# Nanobody design against an Rv0428c-like SH3 domain

The target was a histone acetyltransferase Rv0428c-like SH3 domain-containing protein from Micromonosporaceae, possibly a single domain of it: MLGPQDVGHRVVVRRVVGVRDNRPLLTDALGTLTSITPTDLTIRTEAGQLTIARRSVVAAKRVPPPPQRRPGRG

The starting nanobody (VHH) was: QVQLVETGGGLVQAGGSLRLSCAASGRNARLILSAWFRQAPGTEREFVALISRNGNTFYADSVKGRFVISRDNDKNMAYLQMNSLKSEDTAIYYCGAHDNWSFSLDDRYIDIPYWGQGTQVTVSS

The two are predicted to dock like this:
């Protein structure tokens, strides 16, 4: 479970994003935790800022820094 | 290596109540998510409810306000309280669970890997 101590750290958040074809749809979101409130998490992902409702979260944790990517990929 | 066993099914009159239980056992039976699905004859298995380890819940629209999912993390139990039962709730109810997780770096949907054998719920009019 994430708290204020996790702000600034890389995290993964597994959440329910909907229900389709009679099953829950769960996805992981990966990025740097930028803020946390009683109702929301905000993470900075490669695709931009993502705000996640805390009530949608099924699991979250800190993760290690990303593996090195090839330098110079623009 | 998680085994799930559902109990509490049976025959109940419409308008009545029933409580299902799902017991988890085996190595690392620490569940991050527990869920209930159901399947009536001639239909696909459908989502009923889920609960995360920290208590967040989601319900199918057909059961909102009538069913309540809960869990007891110390006992590795999940429960489904079914109230105001209707004949269309007749089905085999299955418990599903996720016992840990590795994260994904993309938007792919995540399957529920463990399932019980099911318990029959029959609602008579």
């Amino acid at each position: 479970m994430l708290g204020p101590q996790d702000v600034g750290h890389r995290v993964v958040v597994r959440r329910v994003v909907g229900v389709r074809d009679n099953r829950p749809l769960l996805t992981d979101a990966l990025g740097t935790l930028t803020s946390i409130t009683p109702t929301d998490l905000t993470i900075r992902t490669e695709a931009g800022q993502l705000t996640i409702a805390r009530r949608s979260v099924v699991a979250a944790k800190r993760v290690p820094p990303p593996p090195q990517r090839r330098p110079g990929r623009g | 290596q998680v085994q799930l066993v559902e109990t509490g099914g049976g025959l109940v009159q419409a308008g009545g109540s029933l409580r299902l239980s799902c017991a988890a056992s085996g190595r690392n039976a620490r569940l991050i998510l527990s869920a209930w699905f159901r399947q009536a004859p001639g239909t696909e298995r459908e989502f009923v409810a889920l609960i995360s380890r920290n208590g967040n819940t989601f319900y199918a629209d057909s059961v909102k306000g009538r069913f309540v999912i809960s869990r007891d993390n110390d006992k590795n139990m999940a429960y489904l309280q079914m109230n105001s039962l209707k004949s269309e709730d007749t089905a085999i109810y299955y418990c599903g669970a996720h016992d840990n997780w590795s994260f994904s770096l993309d938007d792919r949907y995540i399957d529920i890997p463990y399932w019980g054998q099911g318990t029959q719920v029959t609602v008579s009019s």

The site spanned the target's strand residues around Arg14 and from Arg23 to Asp28, together with a short helix and the strand beyond it, from Arg54 to Lys61. Initially, the nanobody's CDR3 lay against target Arg14 and Leu25 to Asp28, CDR2 met the helix and Val58, and the framework covered Pro24.

All structures and binding changes here were computed, with nothing measured in the lab. Numbering is sequential along each chain, with no antibody scheme applied. Each trial edited the parent sequence, meaning the best design up to that point.

## CDR3 and the target's strands

Trial 1 was I32F/R53F/W101I. Next to the parent sequence, this variant was predicted to bind worse. Binder Trp101 had covered target Val12, Arg14 and Ala59 to Lys61, whereas Ile32 made only glancing contact and Arg53 nothing steady. The variant could not be placed reliably, so its contacts offered no explanation.

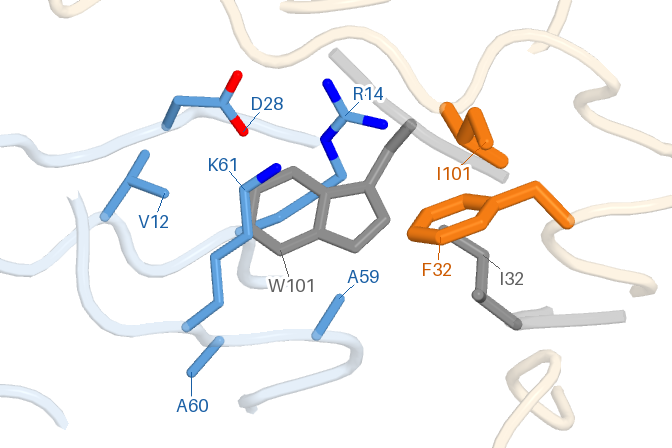
W101I and I32F near target Val12, Arg14 and Ala59 to Lys61, with old side chains gray, new ones orange and target residues blue. Each close-up shows one of several predicted models, with close polar atoms joined by dashes; the discussion ignores those that don't recur across predictions.

Trial 2, F103I/D106R/I110L, was expected to strengthen binding greatly and became the parent sequence. Binder Ile103 kept the phenylalanine's contact with target Val12 and exchanged Val63 for Asp28 and Leu30, while Arg106 only brushed the target. The backbone hydrogen bond at binder position 110 moved from target Leu26 to Pro24, and binder Ser104 paired with the backbone of target Asp28. CDR3 may have found a better register along the strand, outweighing some lost framework contacts.

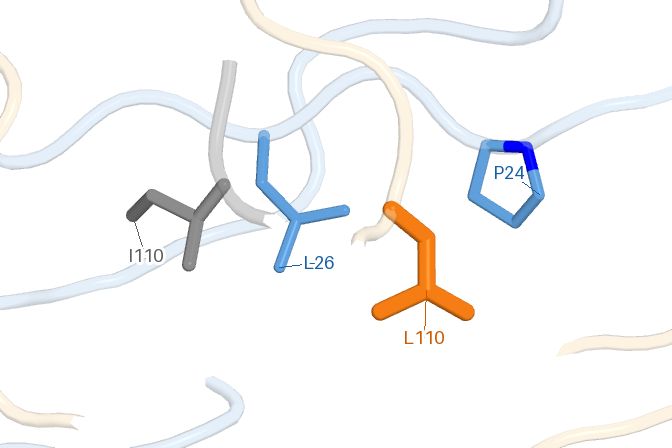
I110L beside target Pro24 and Leu26, with the old binder laid onto the new pose.

Trial 3, S52A/H98E/N100D/Y109P, looked like an upgrade in silico and was carried forward. Binder Glu98 turned the histidine's hydrogen bond with target Arg14 into a salt bridge, though Asp100 lost the backbone bond that asparagine had made there. Binder Ala52 still met target Val58. Pro109 gave up the tyrosine's reach to target Arg20 and Asp21 but stayed against Arg23 and Leu25. Charge pairing and a stiffer loop were both plausible contributors.

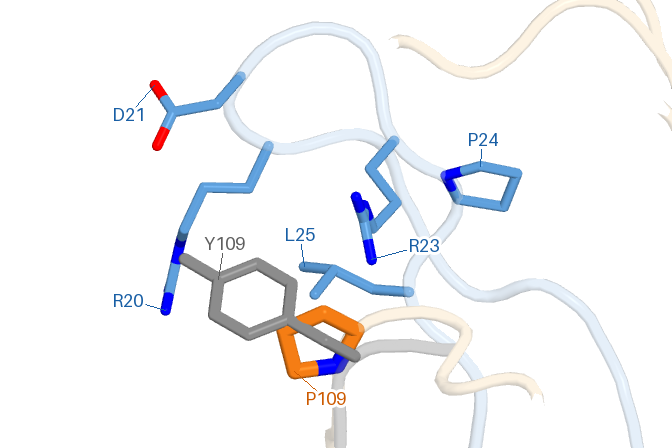
Y109P beside target Arg20, Asp21, Arg23 and Leu25.

In trial 4, the predicted affinity of A52F/L105I/R108Y/P109L was far lower than that of the parent sequence. Binder Leu105 had rested on target Asp28, Pro109 on Leu25, and Arg108 had paired with the backbone of Leu26. No dependable pose emerged, though a phenylalanine at binder position 52 may have crowded target Val58.

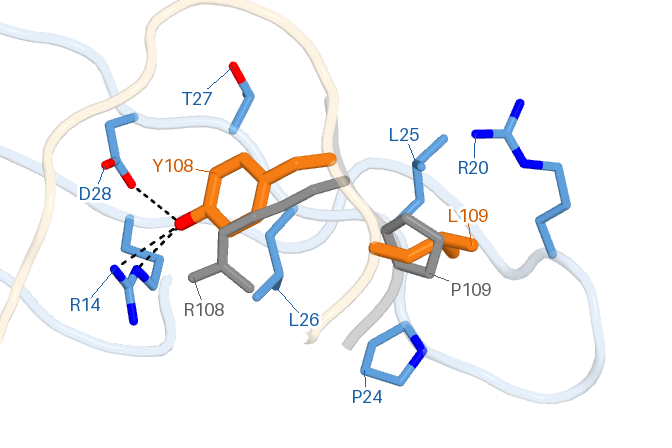
R108Y and P109L near target Arg14 and Pro24 to Asp28.

The trial 5 variant, F58S/W101H/I103K/D107I, was predicted to bind far worse, and its placement was uncertain. It removed the binder's Phe58 ring from target Val16 and Ser56, shrank Trp101, and put a charge where Ile103 had met target Val12. Loss of nonpolar contact was a possible cause.

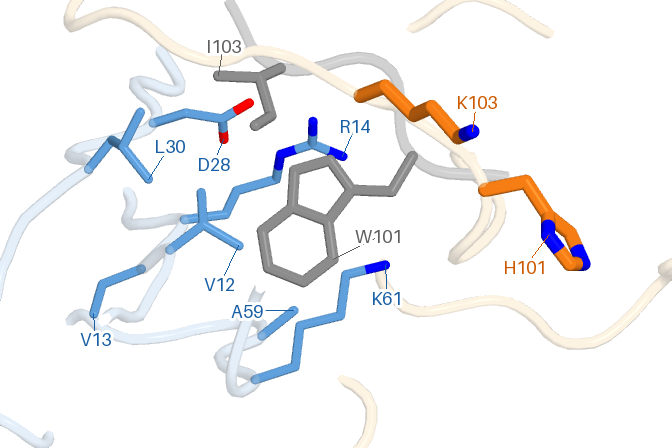
W101H and I103K near target Val12, Arg14, Asp28 and Lys61.

Trial 6, L33Y/D100S/D107Q, was expected to leave binding about unchanged and was not kept. Binder Gln107 made firmer contact with target Val17 than the aspartate had, while Tyr33 only grazed target Val58, where leucine had sat snugly. Binder position 100 stayed marginal to target Arg14. Small gains and losses may have cancelled.

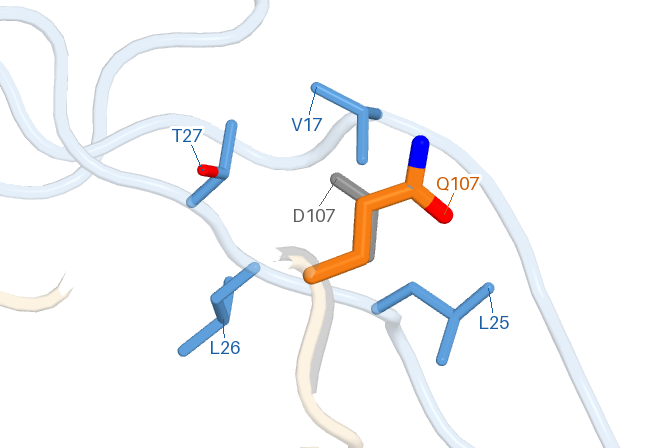
D107Q near target Val17 and Leu25 to Thr27.

Trial 7, I103M/S104L/D107F/P109W, came out of the calculation as a downgrade. The binder's new aromatic rings spread further over the target, Phe107 across Val17, Leu25 and Thr27, and Trp109 across Arg20 and Arg23 to Leu25. However, binder Leu104 lost the serine's backbone bonds to target Asp28, and Met103 traded Val12 and Asp28 for a backbone bond to Arg14. Extra surface apparently did not make up for disturbed strand pairing.

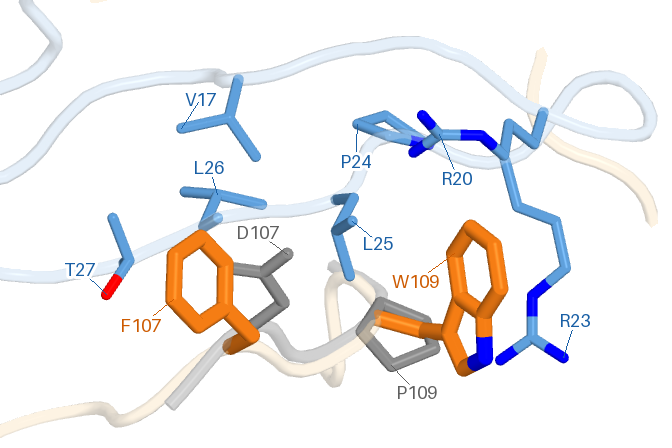
P109W and D107F over target Val17, Arg20 and Arg23 to Thr27.

In trial 8, W101G/S102P/D107P/D111R had higher predicted affinity and became the parent sequence. Binder Gly101 gave up the tryptophan's broad contact for a backbone hydrogen bond to target Arg14, and Pro102 retained the serine's bond to that residue. Binder Pro107 settled against target Val17, Asp100 gained a salt bridge with target Lys61, and Arg111, like the aspartate, made no lasting contact. Glycine's flexibility and proline's rigidity may together have shaped a better-fitting turn.

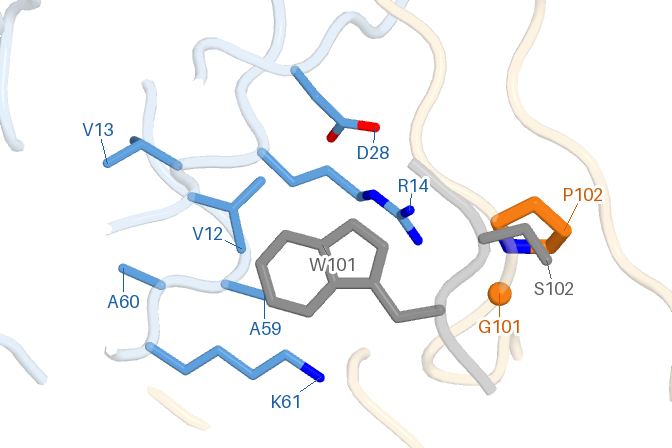
W101G and S102P near target Val12, Arg14 and Ala59 to Lys61.

## The loop around target Arg14 and Thr27

The trial 9 variant, N28T/E98R/S104D/R106G, was predicted to bind about as well as the parent sequence, which was retained. Binder Arg98 replaced a salt bridge to target Arg14 with a like charge, but binder Asp100 picked up a bridge to Arg14, perhaps compensating. Binder Asp104 kept the backbone pairing with target Asp28, although positions 104 and 106 both lost their bonds to target Thr27. Binder position 28 remained outside the interface.

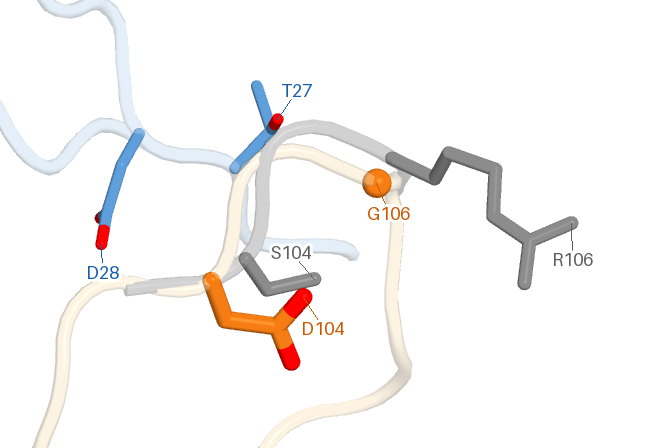
S104D and R106G beside target Thr27 and Asp28.

Trial 10, L50V/G101R/P102L/P109G, was expected to weaken binding sharply. Binder Arg101 lost the glycine's bond to target Arg14, while Leu102 kept the proline's. Gly109 only skimmed target Leu25, where proline had sat firmly, and binder position 50 stayed peripheral. Replacing the glycine and these prolines probably altered the loop's shape; farther away, binder Asn56 also let go of target Arg54 and Arg55.

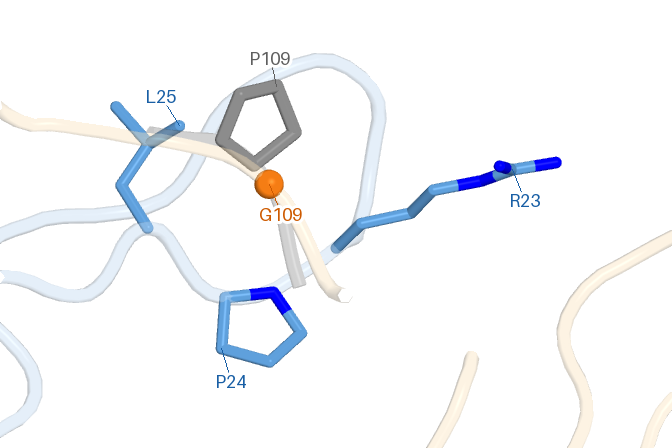
P109G beside target Arg23, Pro24 and Leu25.

## CDR2 at the helix and CDR3 along the strand

Trial 11, A52Q/D100N/R108Y, looked like a large downgrade in silico. Binder Tyr108 removed a like charge near target Arg14 and added hydrogen bonds to Arg14 and Asp28, but Asn100 lost the salt bridge to target Lys61. Binder Gln52 still met target Val58, yet its neighbours Asn54 and Asn56 lost bonds to the target backbone at Val57 and Arg54. The longer side chain may have pushed CDR2 off the helix.

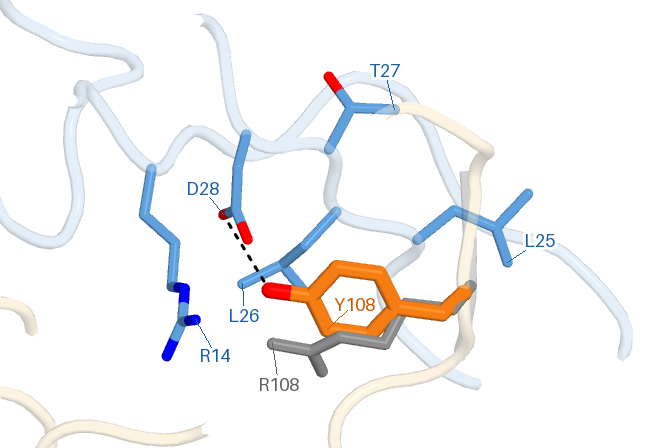
R108Y near target Arg14 and Leu26 to Asp28.

In trial 12, the modelled affinity of A52K/N54Y/F58I was far lower. Binder Lys52 reached past target Val58 to bond with the Arg55 backbone. However, Tyr54 lost the asparagine's bond to target Val57, Ile58 held target Val16 but not Ser56, and binder Asn56 lost its bonds to Arg54 and Val57. This again suggested that CDR2 had little room for bulk.

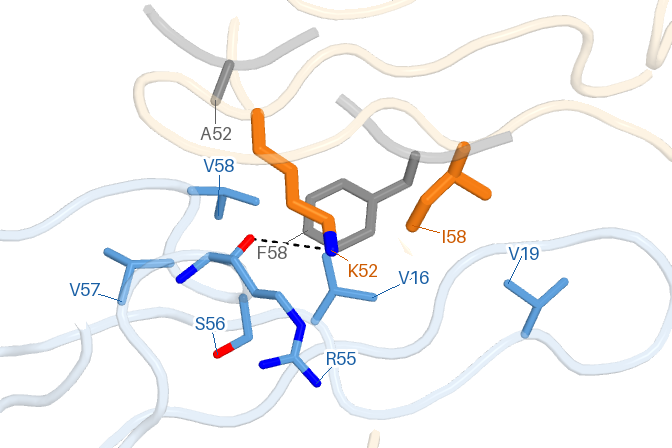
F58I and A52K near target Val16 and Arg55 to Val58.

The trial 13 variant, L33F/F58L/L105G/L110Q, was predicted to bind far worse. Every edited binder residue had been in contact with the target: Leu33 with Val58, Phe58 with Val16 and Ser56, Leu105 with Asp28, and Leu110 with Pro24 and Leu26. Polar glutamine would be a poor match for that last, nonpolar patch, but without a trustworthy pose the cause stayed open.

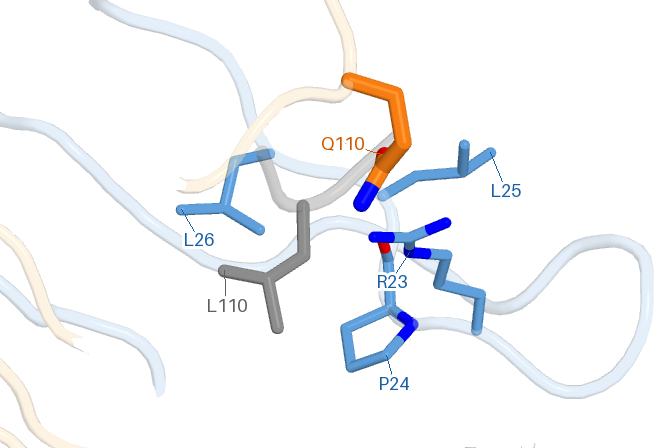
L110Q near target Pro24 and Leu26, with the variant laid onto the earlier design's pose.

Trial 14, F58Q/S104T/L105V/R106I, was expected to weaken binding greatly. Binder Thr104 preserved the serine's backbone bonds, but Val105 no longer reached target Asp28, Ile106 lost the bond to target Thr27, and Gln58 lost target Ser56. Beta-branched residues in a row may have strained this turn, and the missing ring at position 58 may have added to the cost.

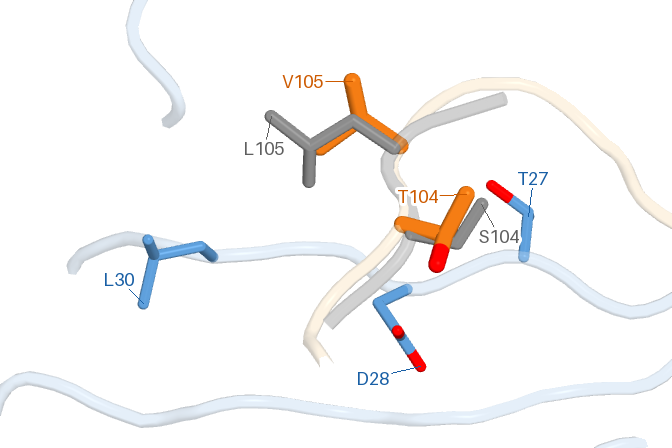
S104T and L105V beside target Thr27, Asp28 and Leu30.

Trial 15, L50G/D100Y/I103S/R108S, was a large computed downgrade, and the binder found no settled position. The edits removed the acid that paired with target Lys61 and cut back side chains that had met target Val12 and Leu26. Binder Leu50 had made only light contact. These losses could not be separated.

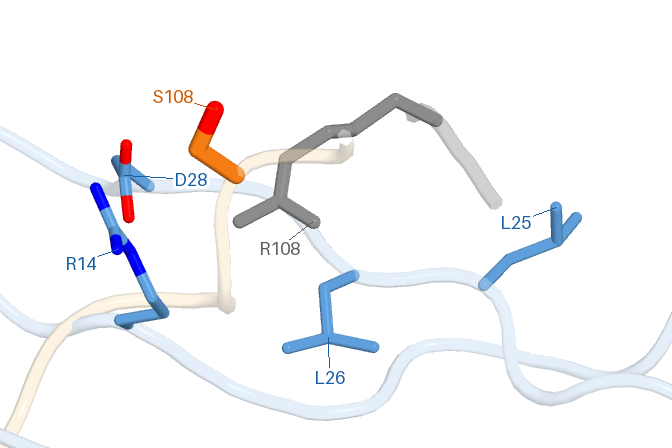
R108S near target Arg14, Leu26 and Asp28, with the variant laid onto the earlier design's pose.

In trial 16, N56F/D100Y/P102E/L110F had far lower predicted affinity than the parent sequence. Binder Phe56 exchanged the asparagine's hydrogen bonds at the helix for contact with target Val16 and Val58, while binder Phe58 and Leu33 lost their partners. Tyr100 lay against target Lys61 without a salt bridge, and Glu102 kept the backbone bond to target Arg14. Phe110 still covered target Pro24 and Leu26 but lost the backbone pairing. The added rings seemed a poor exchange for polar contacts.

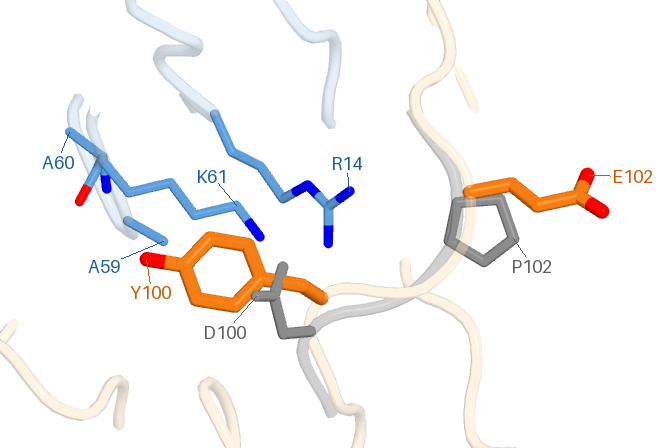
D100Y and P102E near target Arg14, Ala59 and Lys61.

## The assembled interface

The best design came from trial 8 and also carried the edits of trials 2 and 3. It was predicted to bind far better than the starting nanobody, with a confidently modelled interface: QVQLVETGGGLVQAGGSLRLSCAASGRNARLILSAWFRQAPGTEREFVALIARNGNTFYADSVKGRFVISRDNDKNMAYLQMNSLKSEDTAIYYCGAEDDGPISLRPRPLRIPYWGQGTQVTVSS

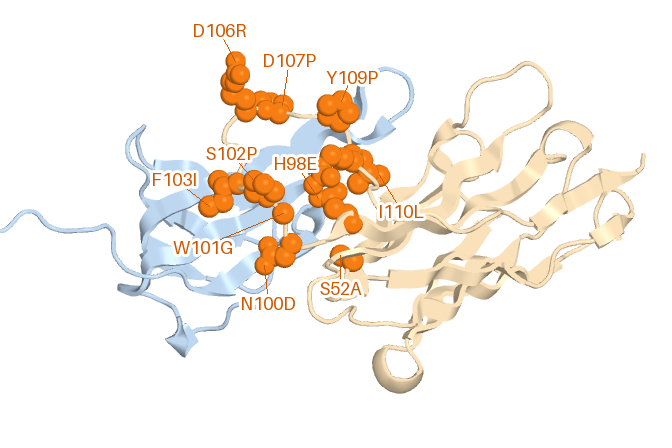
The final complex, with the target pale blue, the binder pale orange and side chains that differ from the start shown as orange spheres.

## What the target wants

Every trial combined edits, so these preferences are inferences. Above all, the predictions favored a CDR3 shaped to hydrogen-bond through its backbone: Gly101 and Pro102 to target Arg14, positions 104 to 106 to Thr27 and Asp28, Arg108 to Leu26, and Leu110 to Pro24. Moderate nonpolar side chains completed the fit, with binder Ile103 against target Val12, Leu105 against Asp28, Pro107 against Val17, Pro109 against Leu25, and Leu110 against Pro24 and Leu26.

They also favored acidic binder residues facing target Arg14 and Lys61, although Glu98 proved replaceable in a variant that kept Asp100. In CDR2, they favored a small residue at 52 against target Val58, asparagines at 54 and 56 to bond with the target backbone, and Phe58 over target Val16 and Ser56.

The changes to avoid, on these predictions, were bulk at binder position 52, replacement of Phe58 or Pro109, polar residues at 103 or 110, and aromatic additions that cost backbone hydrogen bonds.